Refining a minibinder against a NucA/NucB deoxyribonuclease domain

A leucine stands out on one helical face of this target, an oily side chain among mostly polar and charged neighbours. The target is a NucA/NucB deoxyribonuclease domain-containing protein from Actinomycetes, and the binder is an 81-residue helical miniprotein. Every structure and every effect on binding described here is computed by a predictive model, not measured.

Target sequence: MSPRTAKTQTAPVRCDNMLPGRGPGCVFEVIPELNYSLSGPYPELAAHIRDAQQSGLPGGSSTRPLHRLTDSDMREKNRNTSCPSSLTRPPGTDCDEYPFASTWEGAATGSGGFSRRFIDSTQNRLGGSALATFYNKNRVIE

Starting binder: QPLTREQALDLLEQIFEDLRRRNGTGEAGLRFVRRLRHGAFSFEEQEQANMEIARNQSAERADRFLDALAELLGDEYAPYR

Backbone model:
């Protein structure tokens, strides 16, 4: 088992061309934040994230950040661990996981546990597009 | 078969035009599509388009929207399945 422990990130300037559809760039390595508002368009997603963080999972403060995972096979393992196909879902819901499958802290690649909750399918899927945009806008790389 | 860029943009436009015909919404989504056609991206317009889709409460429409976005912007936008 190779847990990706949350290291204190020092903030070196990072120069790369690894973002799909983006040219080469240099960024300061700052810990950007994505905030899902309980009053926004994805309230069930926001509530799950709040509850998961309150239960002790990381990502709720700058001292326990999440770290983006880009490898598609590892992301799939995270999804299959937290949300296996054997789960019966109520109609109209998706199985949502936290920490996100796209993070090293996710269910298979992390060591700190995870939370899953059935939430409205539309909220889950559209909330995922907001996460994708957050990664791209802020040049969040591995 | 993956969509071409033009096919993906046309699909997005069709989705929001359908919302406009059905219930008078969709204008933010149409602005978002126009910006994408010109090679630009507005986070605020995407969020407004997402809200129009979410309020429709149709998982099928959300999936078609995200499949088109994935073709235009990358596989991270593809819906969970």
């Amino acid at each position: 088992m190779s847990p990706r422990t949350a290291k204190t990130q020092t903030a070196p300037v990072r120069c790369d061309n690894m973002l799909p559809g983006r040219g080469p760039g240099c960024v300061f390595e700052v810990i950007p934040e994505l905030n899902y508002s309980l009053s926004g368009p994805y309230p069930e997603l926001a509530a799950h994230i709040r509850d998961a963080q309150q239960s002790g999972l990381p990502g709720g403060s700058s001292t326990r950040p999440l770290h983006r995972l880009t490898d598609s096979d590892m992301r799939e393992k995270n999804r299959n661990t937290s949300c296996p196909s054997s789960l019966t879902r109520p109609p109209g819901t998706d199985c949502d996981e936290y920490p996100f499958a796209s993070t090293w802290e996710g269910a298979a690649t992390g060591s700190g546990g995870f939370s899953r909750r059935f939430i409205d399918s539309t909220q889950n899927r559209l909330g995922g597009s907001a996460l994708a945009t957050f990664y791209n806008k802020n040049r969040v790389i591995e | 078969q993956p969509l071409t860029r033009e096919q993906a943009l046309d699909l997005l436009e069709q989705i929001f035009e359908d919302l406009r015909r059905r219930n008078g919404t969709g204008e933010a989504g149409l602005r978002f599509v126009r910006r994408l056609r010109h090679g630009a991206f507005s986070f605020e317009e995407q969020e407004q388009a997402n809200m129009e889709i979410a309020r429709n409460q149709s998982a099928e429409r959300a999936d078609r929207f995200l499949d088109a976005l994935a073709e235009l912007l990358g596989d991270e936008y593809a819906p969970y399945r």

The leucine is the target's Leu126. Arg125, Ser129, Thr133 and Lys137 share its helical stretch, and Pro41, Tyr42 and Arg68 lie in loops. The binder meets them mainly with its third and fourth helices and its C-terminal loop. Each variant is made from the running best, initially the starting binder, and compared with it.

The first variant, I53V, shortens a third-helix isoleucine that rests on the target's Leu126. With I53V, the binder is expected to bind about as tightly, and the running best stands. Valine still reaches Leu126, so the missing carbon seems dispensable.

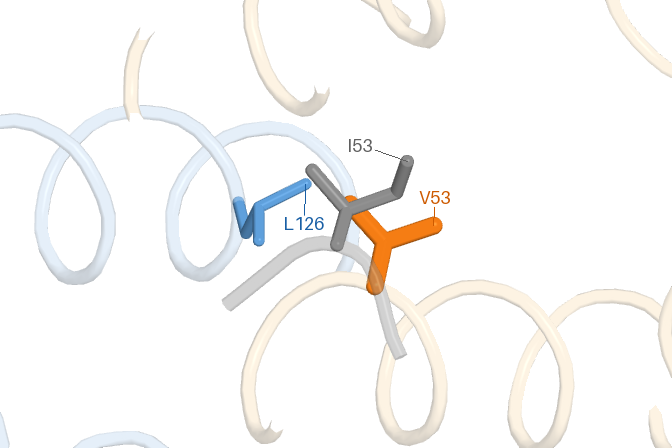
I53V beside the target's Leu126, with the old side chain gray, the new one orange and target residues blue. Only one of the repeated predictions is pictured each time, with dashes for its possible hydrogen bonds; the text goes by what most predictions agree on, which may be fewer bonds.

Q46E and A54E add two acids to the third helix. The binder's Gln46 hydrogen-bonds to the target's Ser129 and Thr133, while Ala54 only grazes the target's Thr122 and Leu126. The predicted interface is far worse than that of the running best, and the pair is dropped. The model finds no convincing placement for the binder. Burying a charge is costly, and either glutamate could be paying that price.

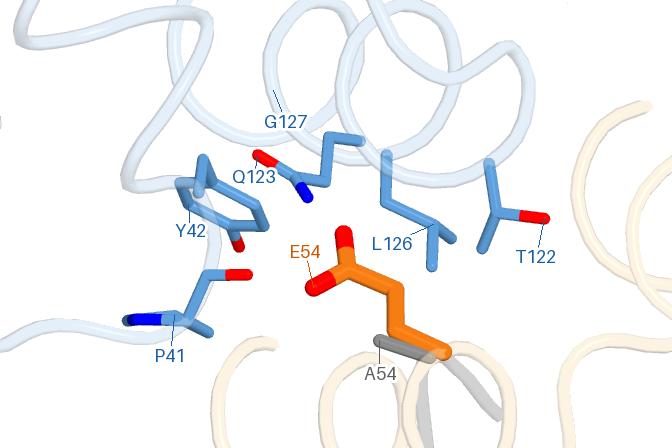
A54E, overlaid on the earlier design's pose, near the target's Pro41, Tyr42, Thr122 and Leu126.

R81P replaces the binder's last residue, which has no consistent contact with the target. By prediction, the binder may well hold the target much as before, so Arg81 stays. The proline settles against the target's Asp94, but this contact at the chain's end apparently adds little.

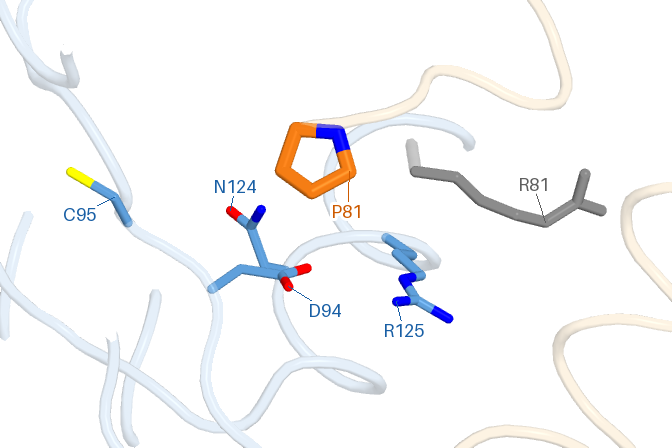
R81P near the target's Asp94 and Arg125, with the old binder overlaid on the new pose.

F43Y adds a hydroxyl to a third-helix ring lying against the target's Thr133 and Lys137. Per the model, binding moves neither up nor down to any clear degree, and Phe43 is retained. Tyrosine keeps both contacts, suggesting that the ring does the work.

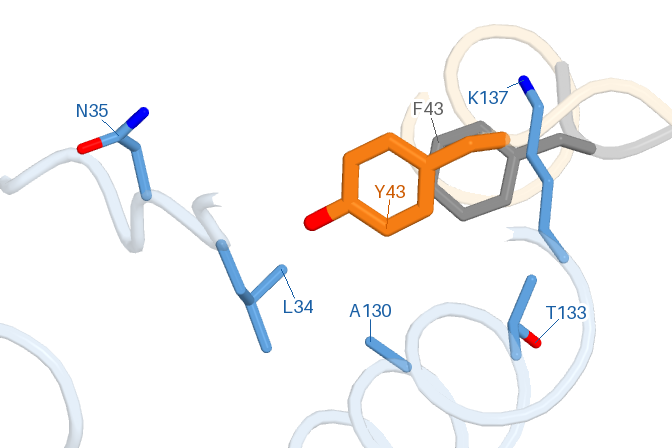
F43Y beside the target's Thr133 and Lys137.

Q46Y puts an aromatic ring in place of the glutamine that bonds to the target's Ser129 and Thr133. The predicted consequence for complex formation is a loss, and the replacement is discarded. Tyrosine preserves both hydrogen bonds and also leans on Thr133. The binder's Asn50 and Tyr77 each lose a contact with Ser129, but that also happens in the neutral variants I53V and F43Y, so the contacts do not explain the result.

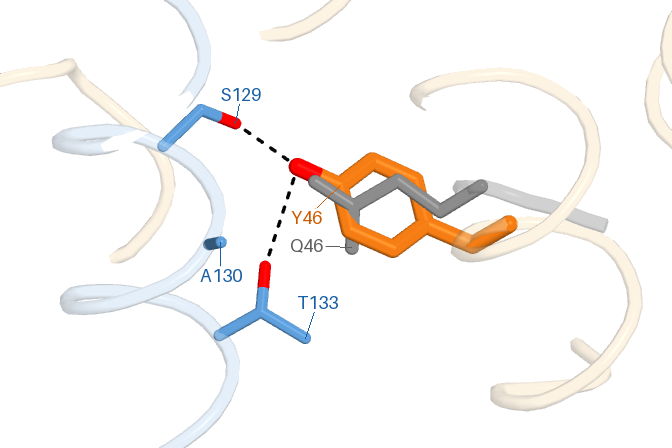
Q46Y beside the target's Ser129, Ala130 and Thr133.

A40T, M51E, A59P and Y80P arrive together. The binder's Ala40, in a loop, has no regular partner, and Met51, in the third helix, rests on the target's Pro41. Ala59, in the fourth helix, skims the target's Ser121, Thr122 and Arg125, and Tyr80, in the terminal loop, lies against the target's Arg79. As I read the prediction, this is a large gain for binding, and the variant becomes the running best.

The new side chains touch little that is new: Thr40 stays clear, Glu51 still meets Pro41, Pro59 brushes Thr122, and Pro80 meets Arg79. Elsewhere, the binder's Glu47 now lies against the target's Thr133 and forms a salt bridge with Lys137. The prolines may stiffen the backbone in a useful shape, but no single replacement can be credited.

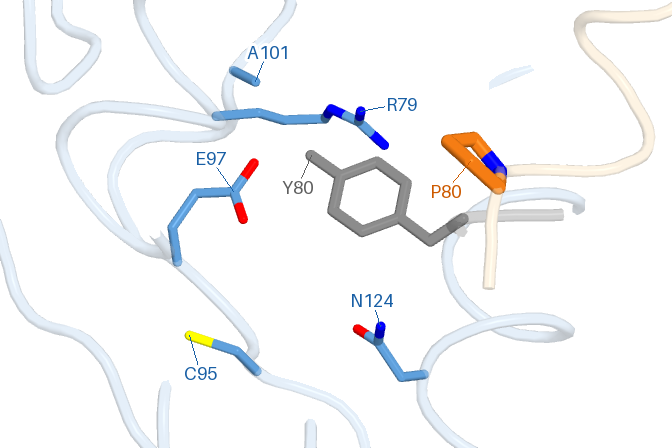
Y80P near the target's Arg79, Cys95 and Glu97.

P79V changes a terminal-loop proline seated on the target's Arg125 and Gly128. With P79V, the binder is expected to bind less tightly, so the proline stays. Valine makes no lasting contact, and the binder's Tyr77 loses its backbone hydrogen bond to the target's Ser129. Proline probably both fits against the helix and holds the loop in shape.

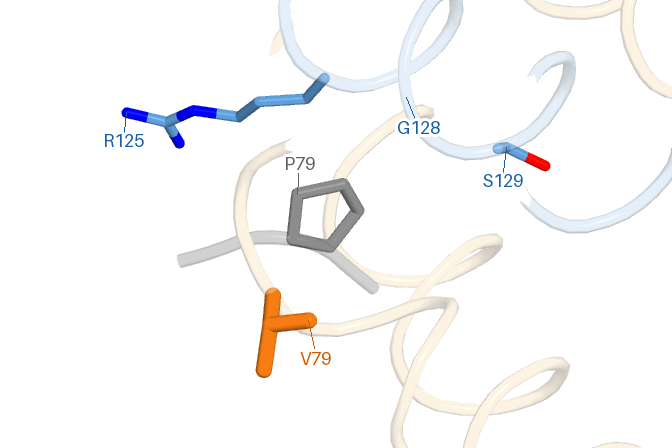
P79V beside the target's Arg125, Gly128 and Ser129.

R81P returns in a new setting, since the binder's Arg81 now lies against the target's Arg125 despite their like charges. The modelled interface is worse than that of the running best, and Arg81 is kept. Proline again reaches the target's Asp94, but this time it presumably gives up useful packing to do so. The same replacement can fare differently once its surroundings change.

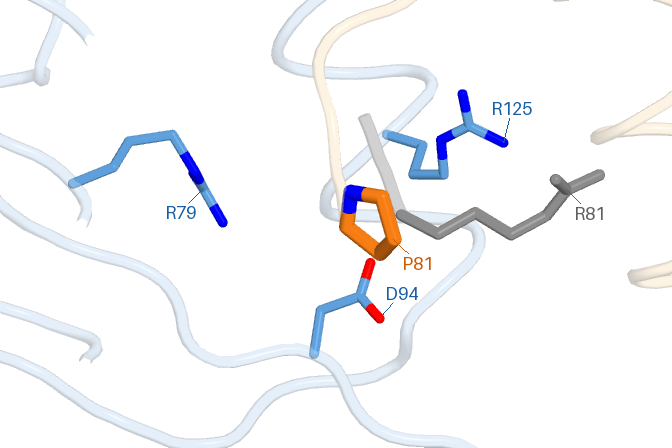
R81P among the target's Arg79, Asp94 and Arg125.

Another variant combines N50K in the third helix with A62S, D63L and L69Y in the fourth. The binder's Asn50 hydrogen-bonds to the target's Tyr42 and the backbone of Leu126, and Ala62 sits against Leu126. Asp63 forms a salt bridge with the target's Arg125, and Leu69 lightly touches Ser129. Going by the prediction, this binder may well bind far less avidly, and it is set aside. No reliable pose emerges. Removing the acid and bringing a lysine near Leu126 are both plausible causes, though neither is tested alone.

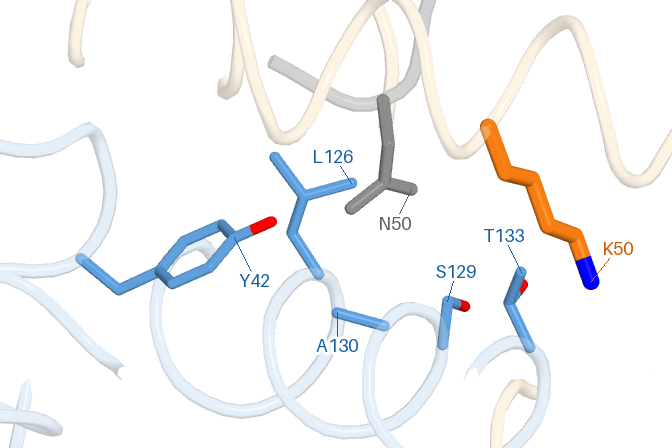
N50K near the target's Tyr42, Leu126 and Ser129.

E47Y and P79L alter the binder's glutamate that meets the target's Thr133 and Lys137, and its proline on the target's Arg125 and Gly128. Per the model, binding moves downward, and neither is carried forward. Tyr47 lies on the target's Ala130 and Thr133 and bonds to the backbone of Phe134, but the salt bridge is gone. Leu79 leaves the proline's seat and merely grazes the target's Arg75. The new contacts seem not to repay what is lost.

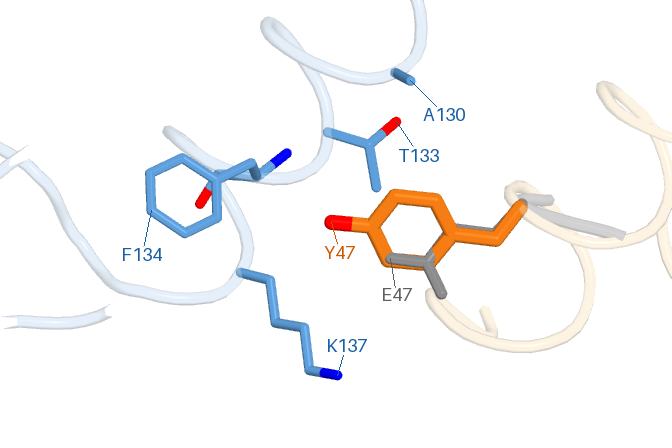
E47Y beside the target's Ala130, Thr133, Phe134 and Lys137.

Q48A and N50T both fall in the third helix. The binder's Gln48 has no regular partner, whereas Asn50 bonds to the target's Tyr42 and the Leu126 backbone. The computed effect on complex formation is a gain, and this variant becomes the running best. Ala48 remains out of contact, Thr50 trades the hydrogen bonds for packing against Leu126, and the binder's Phe43 picks up the target's Thr133. Threonine's methyl group may suit the leucine, while alanine may steady the helix; their shares cannot be separated.

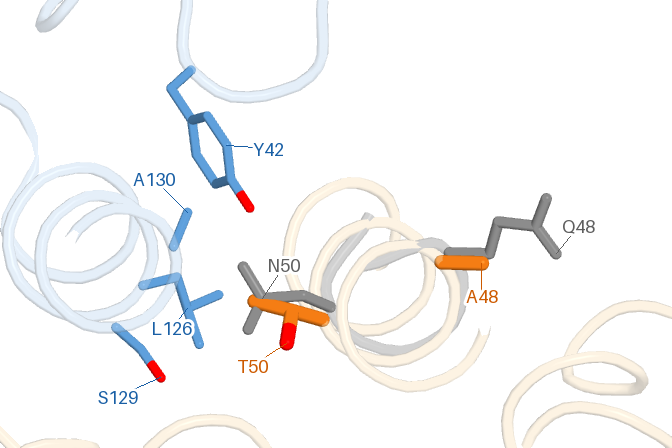
N50T and Q48A, with the target's Tyr42, Leu126, Ser129 and Ala130.

Y77F and A78E change neighbours in the terminal loop. The binder's Tyr77 covers the target's Ala132 and Thr133, hydrogen-bonds to Asn136, and bonds through its backbone to Ser129. Ala78 just brushes the target's Arg125. To my eye, the prediction shows a large loss for binding, and both are dropped. Phe77 retains only Ala132, Glu78 pairs with the target's Arg75, and the binder's Glu76 and Pro79 each lose a hydrogen bond. The missing hydroxyl, the pull of the new salt bridge, or both may unseat the loop.

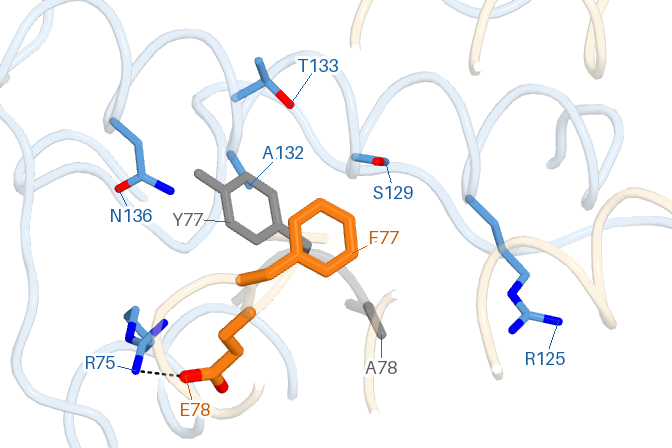
Y77F and A78E, with the target's Arg75, Ala132, Thr133 and Asn136.

E47K reverses the charge of the binder residue that touches the target's Thr133 and pairs with Lys137. With E47K, the binder is expected to bind far less tightly, so Glu47 stays. The model can no longer place the binder with confidence. Most likely an attraction to Lys137 has become a repulsion.

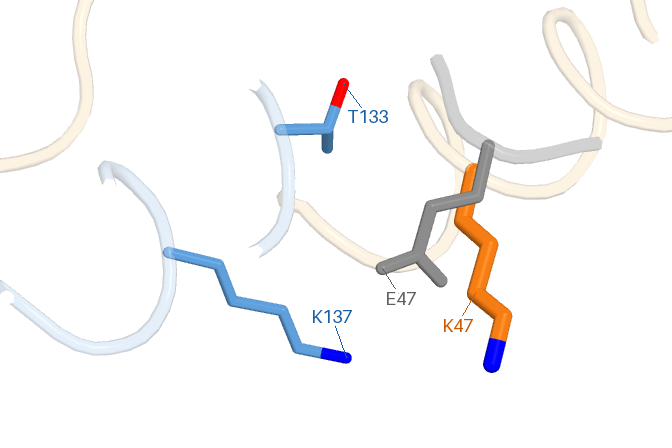
E47K, overlaid on the earlier design's pose, beside the target's Thr133 and Lys137.

E44A and I53M modify a second third-helix glutamate paired with the target's Lys137, and the isoleucine on the target's Leu126. The predicted interface is about equal to that of the running best, which is unchanged. Ala44 loses contact, while Met53 still reaches Leu126. Unless the two effects cancel, this salt bridge is expendable and position 53 accepts several aliphatic shapes.

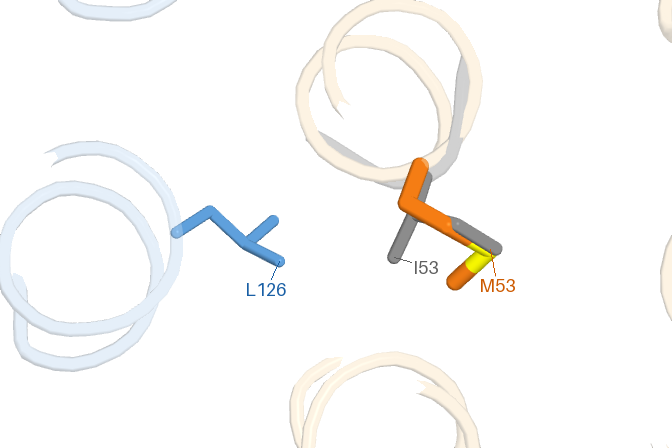
I53M beside the target's Leu126.

Y77R and R81M replace the binder's tyrosine spanning the target's Ser129, Ala132, Thr133 and Asn136, and its terminal arginine on the target's Arg125. In the model, the binder may well bind far less avidly, and the pair is discarded. The pose shifts: Arg77 hardly reaches Ala132 and Asn136, Met81 moves to the target's Leu45 and Phe100, and the binder's Pro79 loses hold of Arg125. Arginine probably cannot stand in for the flat ring, though the methionine may also draw the loop away.

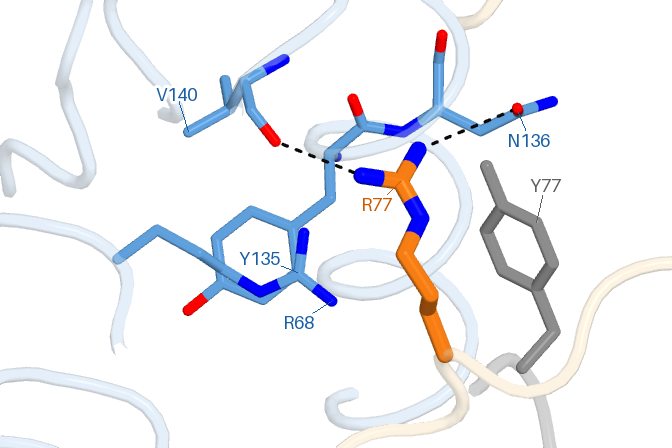
Y77R near the target's Arg68 and Asn136, with the old binder overlaid on the new pose.

Q46L replaces the third-helix glutamine, which at this stage hydrogen-bonds only to the target's Thr133. Per the model, binding moves upward, and Leu46 joins the running best. Leucine packs against Thr133, with no other contact gained or lost. Threonine offers a methyl group as well as a hydroxyl, and a medium-sized hydrophobe may cover it well, where the bulkier tyrosine and the glutamate tried earlier perhaps fit poorly.

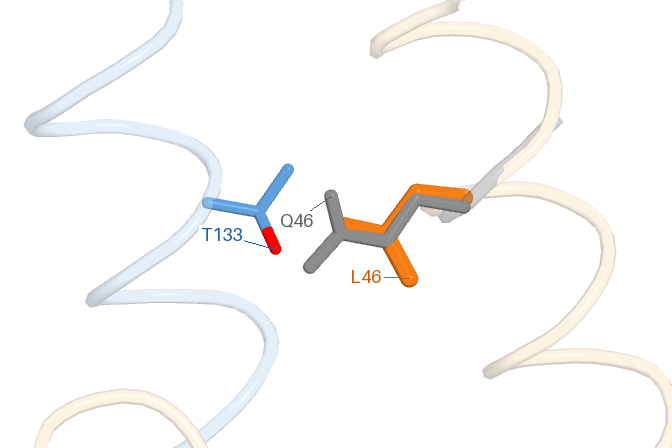
Q46L beside the target's Thr133.

E51M, L66F, A78D and P80Y are tried together. The binder's Glu51 rests on the target's Pro41, and Leu66, in the fourth helix, on the target's Arg125 and Leu126. Ala78 and Pro80 skim Arg125, and Pro80 also grazes the target's Arg79. The predicted result for complex formation is a large loss, and none is kept. There is no trustworthy pose to inspect. Phenylalanine may crowd Leu126, but the variant also undoes two adopted replacements and again puts an acid at position 78.

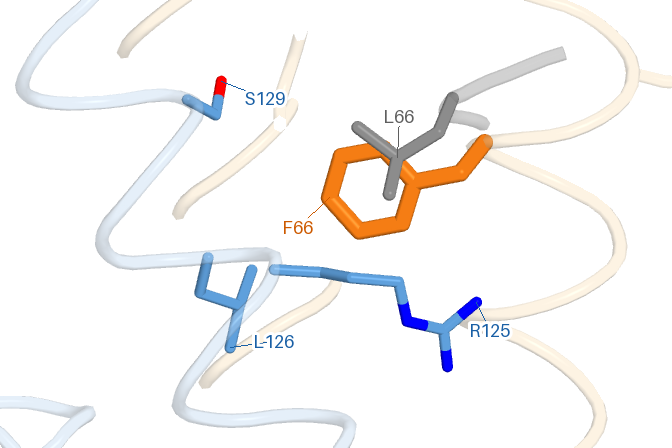
L66F beside the target's Arg125, Leu126 and Ser129.

F43S, I53L, F65R and P79A each change a packing residue. The binder's Phe43 now lies on the target's Asn136 and Lys137, and Ile53 and Phe65 lie on the target's Leu126. Pro79 covers the target's Arg125, Gly128 and Ser129 and bonds to Arg125 through its backbone. My reading of the prediction is a large loss for binding, so the running best stands. The model settles on no dependable pose. Losing two aromatic rings and the proline probably strips too much packing, with I53L the least likely culprit given the earlier tolerance there.

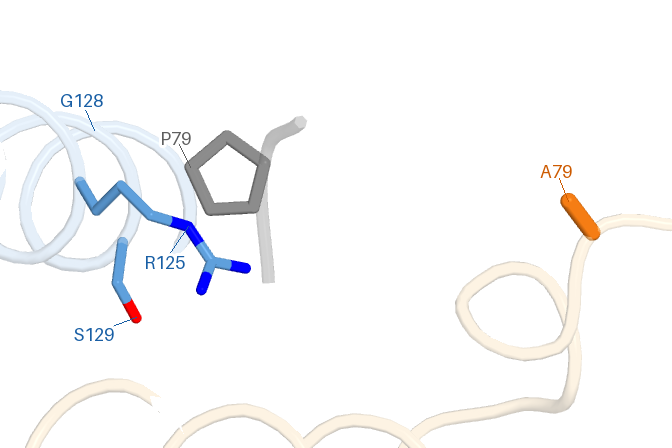
P79A, overlaid on the earlier design's pose, beside the target's Arg125, Gly128 and Ser129.

E76K reverses a terminal-loop charge that pairs with the target's Arg68 and hydrogen-bonds to Asn136. With E76K, the binder is expected to bind far less tightly, and Glu76 is retained. Lysine still contacts Asn136, but the salt bridge disappears. The binder's Tyr77 loses its packing on the target's Ala132 and its bond to Asn136, and Pro79 loses its bond to Arg125. The acid seems to tether the loop for its neighbours.

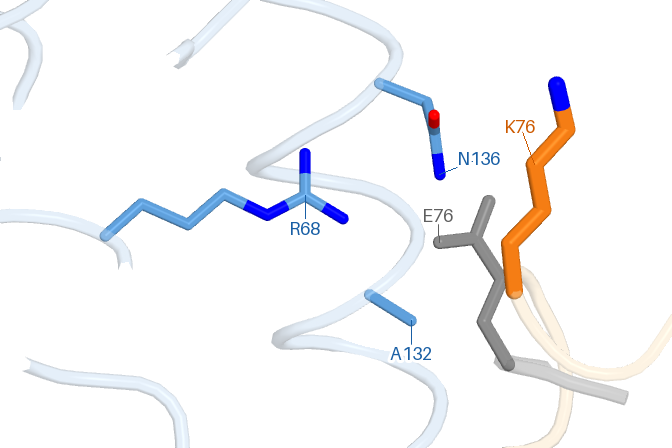
E76K near the target's Arg68, Ala132 and Asn136.

The best design overall carries A40T, Q46L, Q48A, N50T, M51E, A59P and Y80P. Its interface is modelled with confidence, and it is predicted to bind far better than the starting binder.

Final binder: QPLTREQALDLLEQIFEDLRRRNGTGEAGLRFVRRLRHGTFSFEELEAATEEIARNQSPERADRFLDALAELLGDEYAPPR

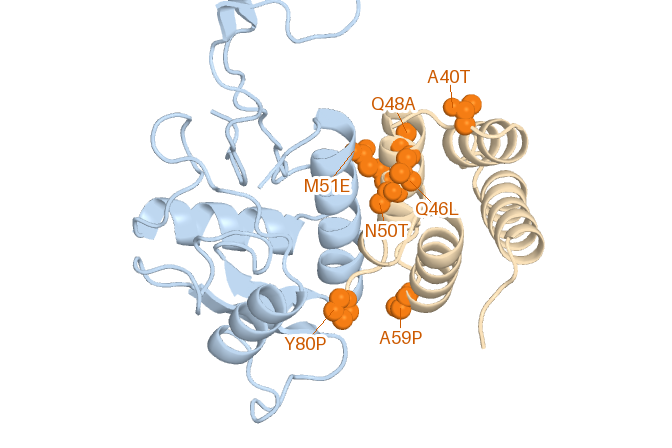
The final complex, with the target pale blue, the binder pale orange and side chains that differ from the start as orange spheres.

The predictions favor a largely nonpolar collar around the target's Leu126, supplied by the binder's Thr50, Ile53, Ala62, Phe65 and Leu66, with some freedom at position 53. Further along, they favor a medium-sized hydrophobe at binder position 46 against the target's Thr133, and either phenylalanine or tyrosine at 43 beside the target's Lys137.

They also favor acids facing the target's basic residues: the binder's Glu47 at Lys137 and Glu76 at Arg68 have the clearest support, while Asp63 at Arg125 is never tested alone. In the terminal loop, every variant that replaces Tyr77 or Pro79 fares worse, and Arg81 is preferred to proline once it meets the target's Arg125. The changes to avoid, on these predictions, are lysine at 47 or 76, tyrosine at 46 and probably an acid at 78, along with anything that buys a new contact by pulling the loop off the target's helix.